Side-chain swaps in a nanobody against a rubredoxin-like protein

The starting design was a nanobody modelled against a rubredoxin-like domain-containing protein from candidate phyla bacteria. It sat mainly on the target's loops, using CDR2, CDR3, a little of CDR1 and part of its framework.

Target: MIKYECKGCGTLIYLEEEGEPSCPVCRMTMTELGECKKPAKIKKFICPECEHVFYMETGDYPYKCPFCDYTFPPTPKLQQEEKL

Starting nanobody: EVQLVESGGGLVQPGGSLRLSCAASGVTSSHNLMGWFRQAPGKGREFVATHLIYYLINRTNYADSVKGRFTISRDNAGNSVYLQMNSLRAEDTAVYYCLFMVLRYDGGGYAEDYWGQGTQVTVSS

Here is the predicted structure of the unmutated complex.
């Protein structure tokens, strides 16, 4: 996986392929930290509009899709989460 | 009309302390990021500290260079943010900018990002 960090709010995301994500919380440009092994405690998210896949650490929740303008619903229980 | 009023900057000796304040008016939001960025002469604007409130998320984040020395906080209403800066160093000299970012479901995210005009912090003996 490829690890990305938002220097504006500290949010981490992980991608299976390199991309140019925006922060799913604060929407700032994310910094690529490099390749990593799959972390133990992450959750998978799939954008219903653009179908891009991204992962966040357990306890974090997306506001916006990193790749389009889709806004995730306000609570994690309204999201279908796919376990890894 | 949204306004951000920054205060508390000034000249201080190394090892000293300052407390920055930023008050937001003309906007209300229960879900937002507030915080501080800084820009030293000839450099880009860099992250200092943020406090995110977004549903179950209540997170502070600090730049590595300020961890353990700076503390971000808010008032009870959440419309003012503070930065307590302790053990100040010459490299902390910069213009400090307040950020207020509103997270809305039905609005454009970037249209809700508000910046203060900046307050100068100078650390010199």
């Amino acid at each position: 996986m490829i690890k990305y960090e938002c220097k504006g709010c500290g949010t981490l995301i992980y991608l299976e392929e390199e991309g140019e994500p925006s922060c799913p919380v604060c929407r700032m440009t994310m910094t690529e930290l490099g390749e990593c092994k799959k972390p133990a405690k992450i959750k998978k998210f799939i954008c219903p509009e653009c179908e891009h896949v991204f992962y966040m650490e357990t306890g974090d929740y997306p506001y916006k899709c990193p790749f389009c303008d889709y806004t995730f619903p306000p609570t994690p229980k309204l999201q279908q989460e796919e376990k890894l | 009309e949204v306004q951000l009023v920054e205060s508390g900057g000034g000249l201080v000796q190394p090892g000293g302390s300052l407390r920055l304040s930023c008050a937001a008016s003309g906007v209300t939001s229960s879900h937002n990021l507030m915080g501080w960025f800084r820009q030293a002469p000839g450099k880009g604007r860099e992250f200092v500290a943020t406090h995110l409130i977004y549903y179950l998320i209540n997170r502070t984040n600090y730049a590595d260079s300020v961890k353990g020395r700076f503390t971000i906080s808010r008032d009870n209403a959440g419309n003012s943010v503070y930065l307590q800066m302790n053990s100040l160093r010459a490299e902390d000299t910069a213009v400090y900018y307040c950020l207020f970012m509103v997270l809305r479901y039905d609005g454009g995210g970037y249209a809700e990002d508000y910046w203060g005009q900046g307050t100068q912090v100078t650390v010199s003996s």

All structures and effects on binding here were computational predictions, not measurements. Residues are numbered sequentially along each chain, not by an antibody scheme. Each round made a swap in the running best, initially the starting design, and was judged against it.

The first round tried p.Tyr105Lys in CDR3, where the tyrosine lay against the target's Thr71 and Pro74. The swap seemed, in the prediction, to lower affinity. The variant had no reliable placement on the target. A flat ring probably suited the proline surface better than a flexible, charged chain did.

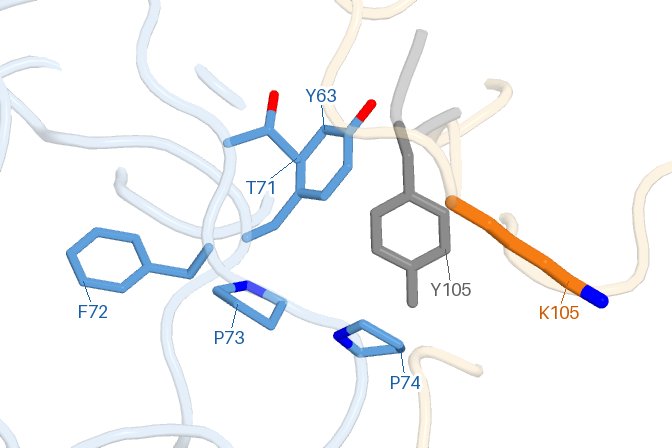
The p.Tyr105Lys swap overlaid on the earlier pose near target Tyr63, Thr71 and Pro74, with the old side chain gray, the new one orange and target residues blue. Each close-up shows one of several predicted models, with close polar atoms joined by dashes; some don't hold up in repeat predictions, and the text doesn't count them.

Next came p.Arg59Ile in CDR2. The arginine hydrogen-bonded to target Thr11 and formed a salt bridge with target Asp60. This swap was expected to reduce affinity. The docking became uncertain, plausibly because isoleucine could supply neither polar interaction.

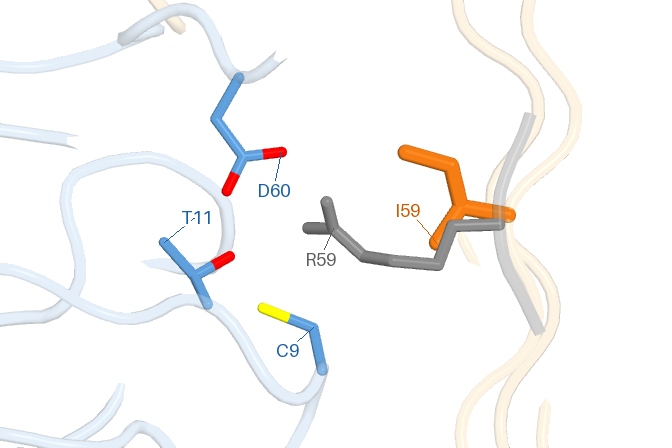
The p.Arg59Ile swap overlaid on the earlier pose, with target Cys9, Thr11 and Asp60.

Round three, p.Leu52Ile, altered a CDR2 leucine resting on target Val25. Predicted binding dropped, and no convincing pose emerged. Both residues are hydrophobic and equal in size, so branching closer to the backbone may have spoiled the fit.

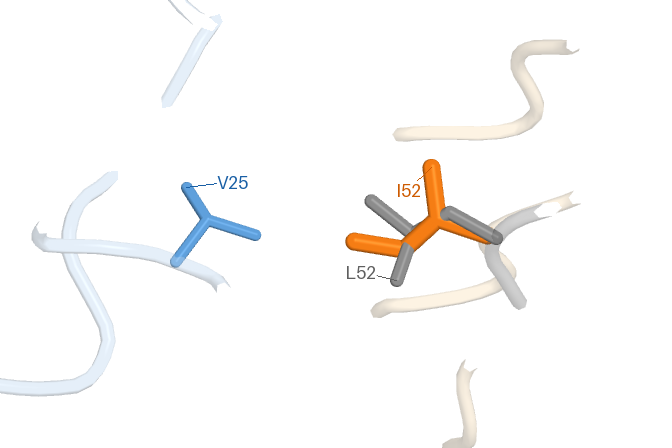
The p.Leu52Ile swap beside target Val25.

In CDR3, p.Asp113Ser replaced an aspartate that was salt-bridged to target Arg27. It appeared to leave computed affinity about intact, and the swap was not kept. Serine made no lasting contact, which suggested that this charge pair contributed little.

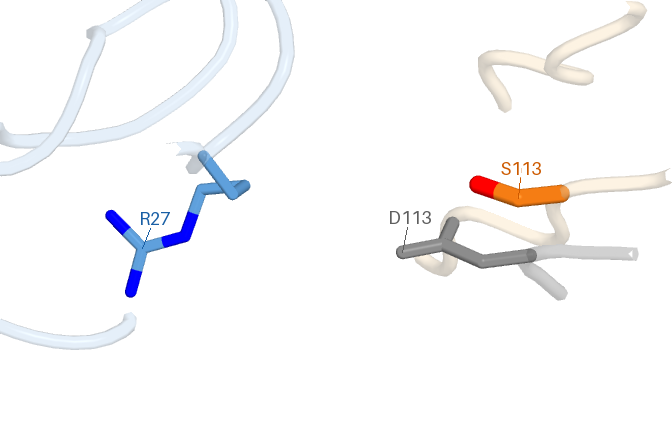
The p.Asp113Ser swap beside target Arg27.

Round five made p.Tyr55Ile in CDR2, where the ring leaned on target Pro74. Swapped into the running best, isoleucine impaired modelled binding. The variant could not be placed with confidence; hydrophobicity alone was apparently no substitute for tyrosine.

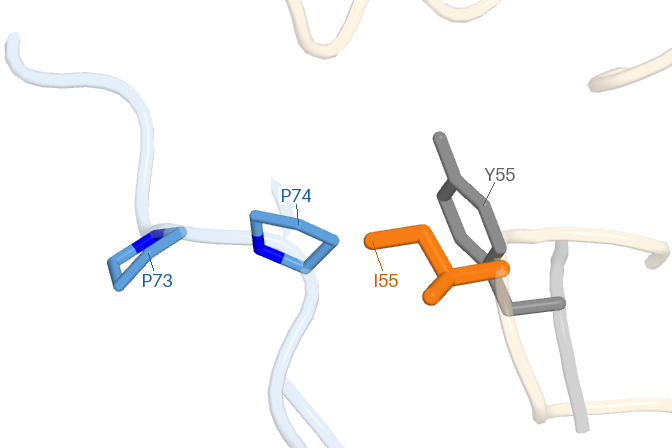
The p.Tyr55Ile swap with target Pro73 and Pro74.

The same tyrosine, with its contact to target Pro74, was then changed by p.Tyr55Asn. Affinity was predicted to be higher, and this became the running best. Asparagine hydrogen-bonded to target Thr75 and met target Leu78, which the binder's Tyr54 now reached too. A compact amide probably offered a polar fit that isoleucine could not, while letting the loop settle against the target's helix.

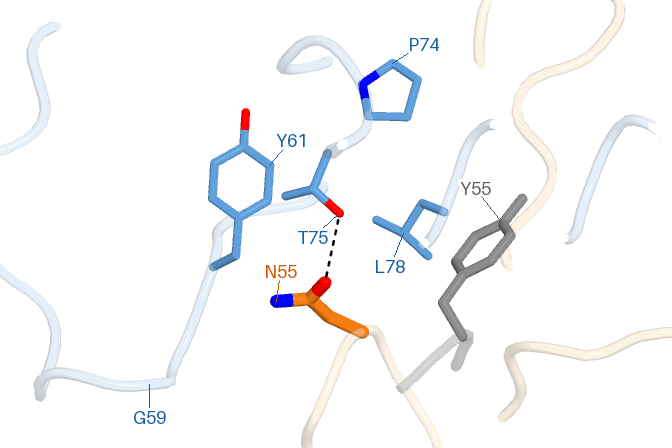
The p.Tyr55Asn swap with target Pro74, Thr75 and Leu78.

Round seven tested p.Arg104Tyr in CDR3, at a residue whose backbone hydrogen-bonded to target Tyr63. This was expected to lower affinity sharply. No dependable pose remained. Tyrosine has the same backbone groups, so the old contact did not explain the loss.

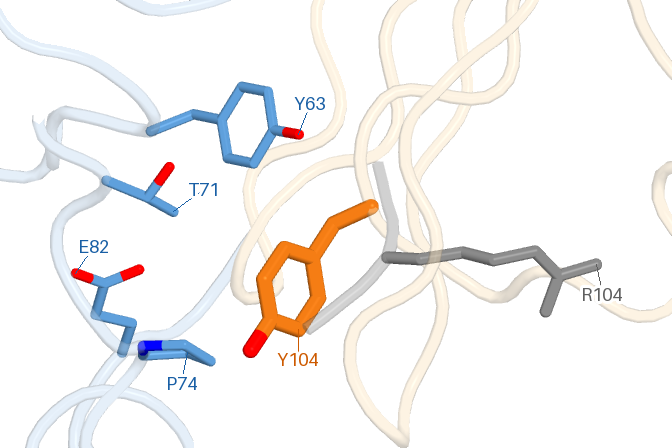
The p.Arg104Tyr swap with target Tyr63, Thr71, Pro74 and Glu82.

With p.Arg59Gln, the arginine linking CDR2 to target Thr11 and Asp60 became a neutral amide. Computed binding fell steeply, and the placement was again unresolved. Glutamine can donate hydrogen bonds, so its failure alongside isoleucine pointed to a need for arginine's charge, its reach, or both.

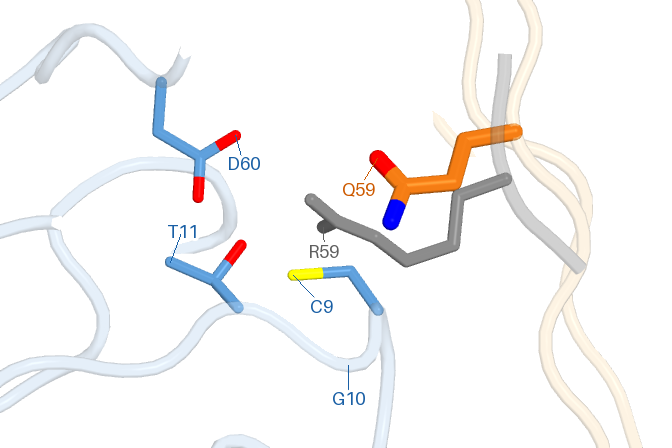
The p.Arg59Gln swap with target Cys9, Gly10, Thr11 and Asp60.

Round nine brought p.Leu56Asn to CDR2, where the leucine in the running best lay against target Lys77. It greatly enhanced predicted affinity and was carried forward. The asparagine only grazed target Gly59 and Lys77. Meanwhile, the binder's Tyr54 lost its contact and hydrogen bond with target Pro62, and the backbone of binder Gly109 lost its bond to target Tyr63. The contacts did not account for the gain, though a polar residue may have been more comfortable beside a lysine.

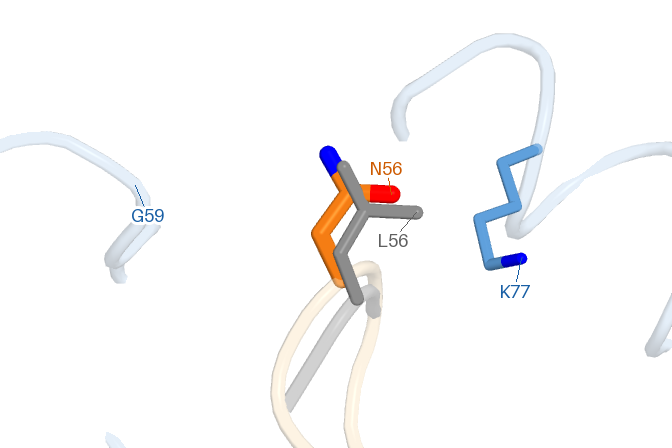
The p.Leu56Asn swap with target Gly59 and Lys77.

Back in CDR3, p.Leu103Phe changed a leucine that touched target Tyr63. The swap boosted modelled binding and joined the running best. Phenylalanine reached both Val25 and Tyr63 on the target. The binder's Tyr54 also regained its hydrogen bond to the backbone of target Pro62, and binder Arg59 met target Gly10. The broader ring likely filled space that leucine had left open.

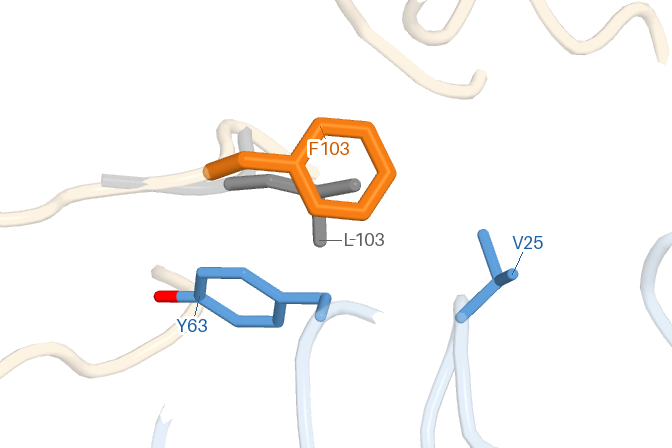
The p.Leu103Phe swap with target Val25 and Tyr63.

Round eleven was p.Asn58Asp, at a CDR2 position with no consistent target contact. Predicted affinity stayed roughly where it was, so the running best stood. Aspartate also stayed clear of the target, presumably leaving the added charge little to act on.

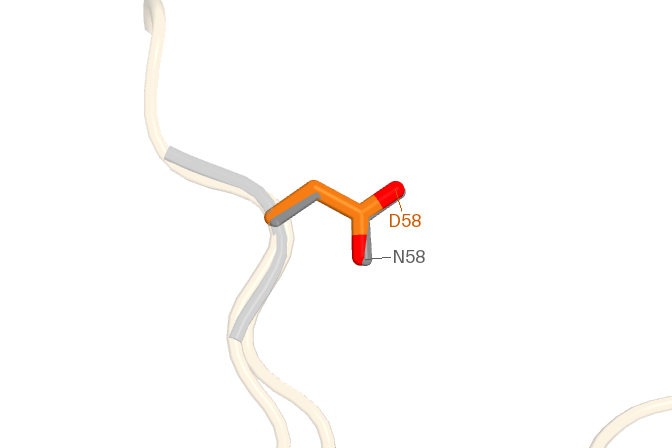
The p.Asn58Asp swap, with no target residue near enough to draw.

In CDR1, p.His31Asn replaced a histidine that by now nestled against the target's helical Leu78, Glu81 and Glu82, hydrogen-bonding to Glu81 and, through its backbone, to Glu82. The swap was expected to weaken binding. Asparagine kept those bonds and added a bond to Glu82, and binder Asn56 settled against target Lys77. However, close packing with Glu81 disappeared, as did the bond from binder Ser30 to Glu82. The ring's fit may have mattered more than an extra hydrogen bond.

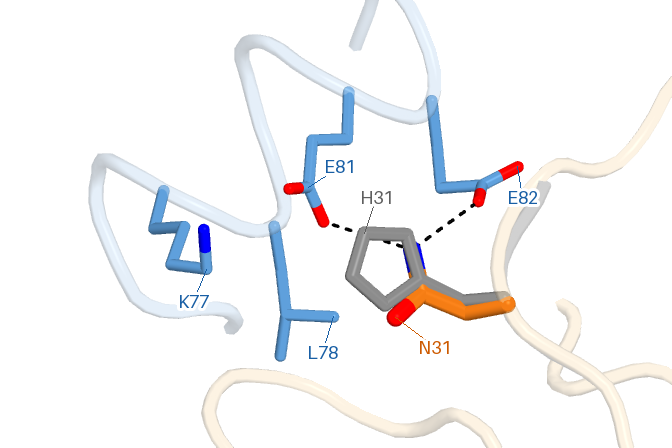
The p.His31Asn swap with target Lys77, Leu78, Glu81 and Glu82.

Round thirteen, p.Asn55Gly, removed the side chain that hydrogen-bonded to target Thr75 and contacted both it and Leu78. Binding declined in the model. Glycine only skimmed target Lys77. Binder Asn56 gained a hydrogen bond to that lysine, but the backbone of binder His31 lost its bond to target Glu82. Asparagine's earlier benefit therefore seemed to involve its own contacts, beyond simply removing bulk.

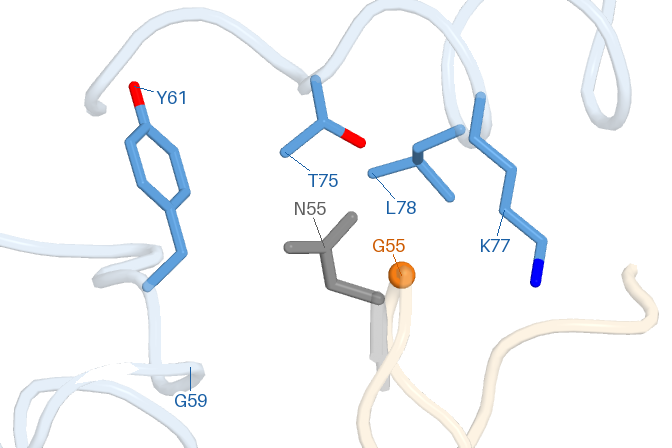
The p.Asn55Gly swap with target Thr75, Lys77 and Leu78.

Then p.Arg59Gln was tried on the updated running best. Besides engaging target Thr11 and Asp60, the arginine now touched target Gly10 and hydrogen-bonded to the backbone of target Cys9. The swap greatly diminished predicted affinity, leaving no trustworthy pose. The gains elsewhere had apparently not made the arginine dispensable.

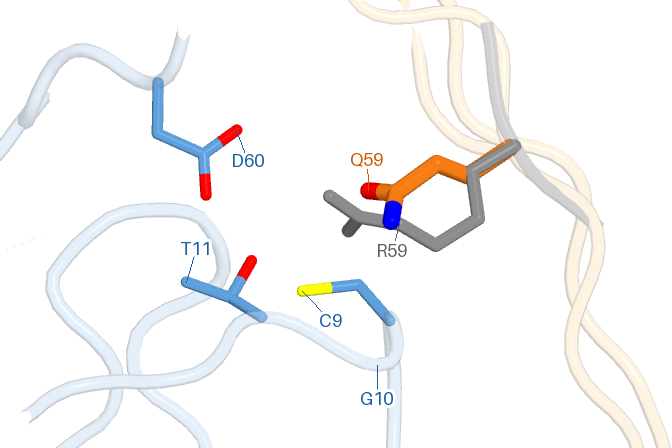
The p.Arg59Gln swap overlaid on the earlier pose, with target Cys9, Gly10, Thr11 and Asp60.

Round fifteen made p.Tyr54Leu in CDR2. This tyrosine sat among target Val25, Pro62, Tyr63 and Leu78 and hydrogen-bonded to the Pro62 backbone. Leucine severely impaired computed binding. It kept only a glancing contact with Tyr63, and binder Ser29, Ser30 and His31 lost hydrogen bonds to target Glu81 or Glu82. The ring and hydroxyl probably held several parts of the target together, helping to present the helix to CDR1.

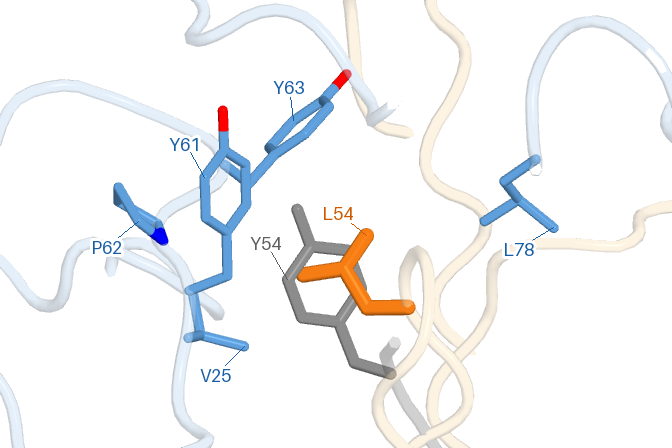
The p.Tyr54Leu swap with target Val25, Pro62, Tyr63 and Leu78.

Round sixteen, p.Phe103Ile, replaced the CDR3 ring spanning target Val25 and Tyr63. Predicted affinity came out far lower. Isoleucine touched Tyr63 alone. Binder Tyr105 picked up target Leu78, but binder Ser30 lost a hydrogen bond to target Glu82, and binder Asn55 and Asn61 lost packing with target Thr75 and Gly10, respectively. Like leucine, isoleucine seemed too small to bridge the gap.

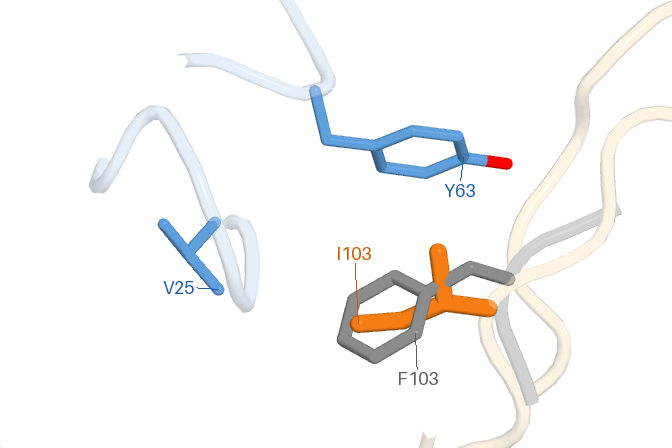
The p.Phe103Ile swap with target Val25 and Tyr63.

The best design overall was the one from round ten, carrying p.Tyr55Asn, p.Leu56Asn and p.Leu103Phe. It was predicted to bind far better than the start, with a confidently modelled interface.

Final nanobody: EVQLVESGGGLVQPGGSLRLSCAASGVTSSHNLMGWFRQAPGKGREFVATHLIYNNINRTNYADSVKGRFTISRDNAGNSVYLQMNSLRAEDTAVYYCLFMVFRYDGGGYAEDYWGQGTQVTVSS

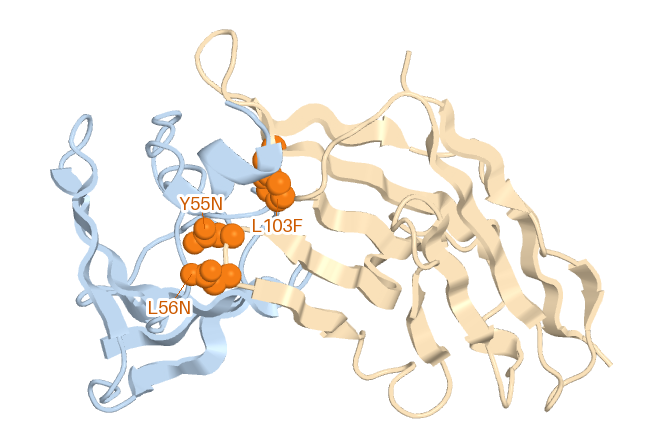
The whole final complex, with the target pale blue, the binder pale orange and side chains that differ from the start as orange spheres.

For this target, the predictions favored aromatic rings at binder positions 54 and 103 over target Val25 and Tyr63, with leucine at 52 alongside and tyrosine at 105 against target Pro74. They favored arginine at binder position 59, facing target Thr11 and Asp60, and at 104 for reasons that stayed unclear. Toward the target's helical stretch, they preferred asparagine at binder positions 55 and 56 and histidine at 31. Binder positions 58 and 113 tolerated the swaps tried, while the framework contacts around target Lys7 to Gly10 and Met28 went untested. The changes to avoid, by these predictions, were neutral replacements for binder Arg59, aliphatic side chains in place of the central rings, and isoleucine or glycine at 55.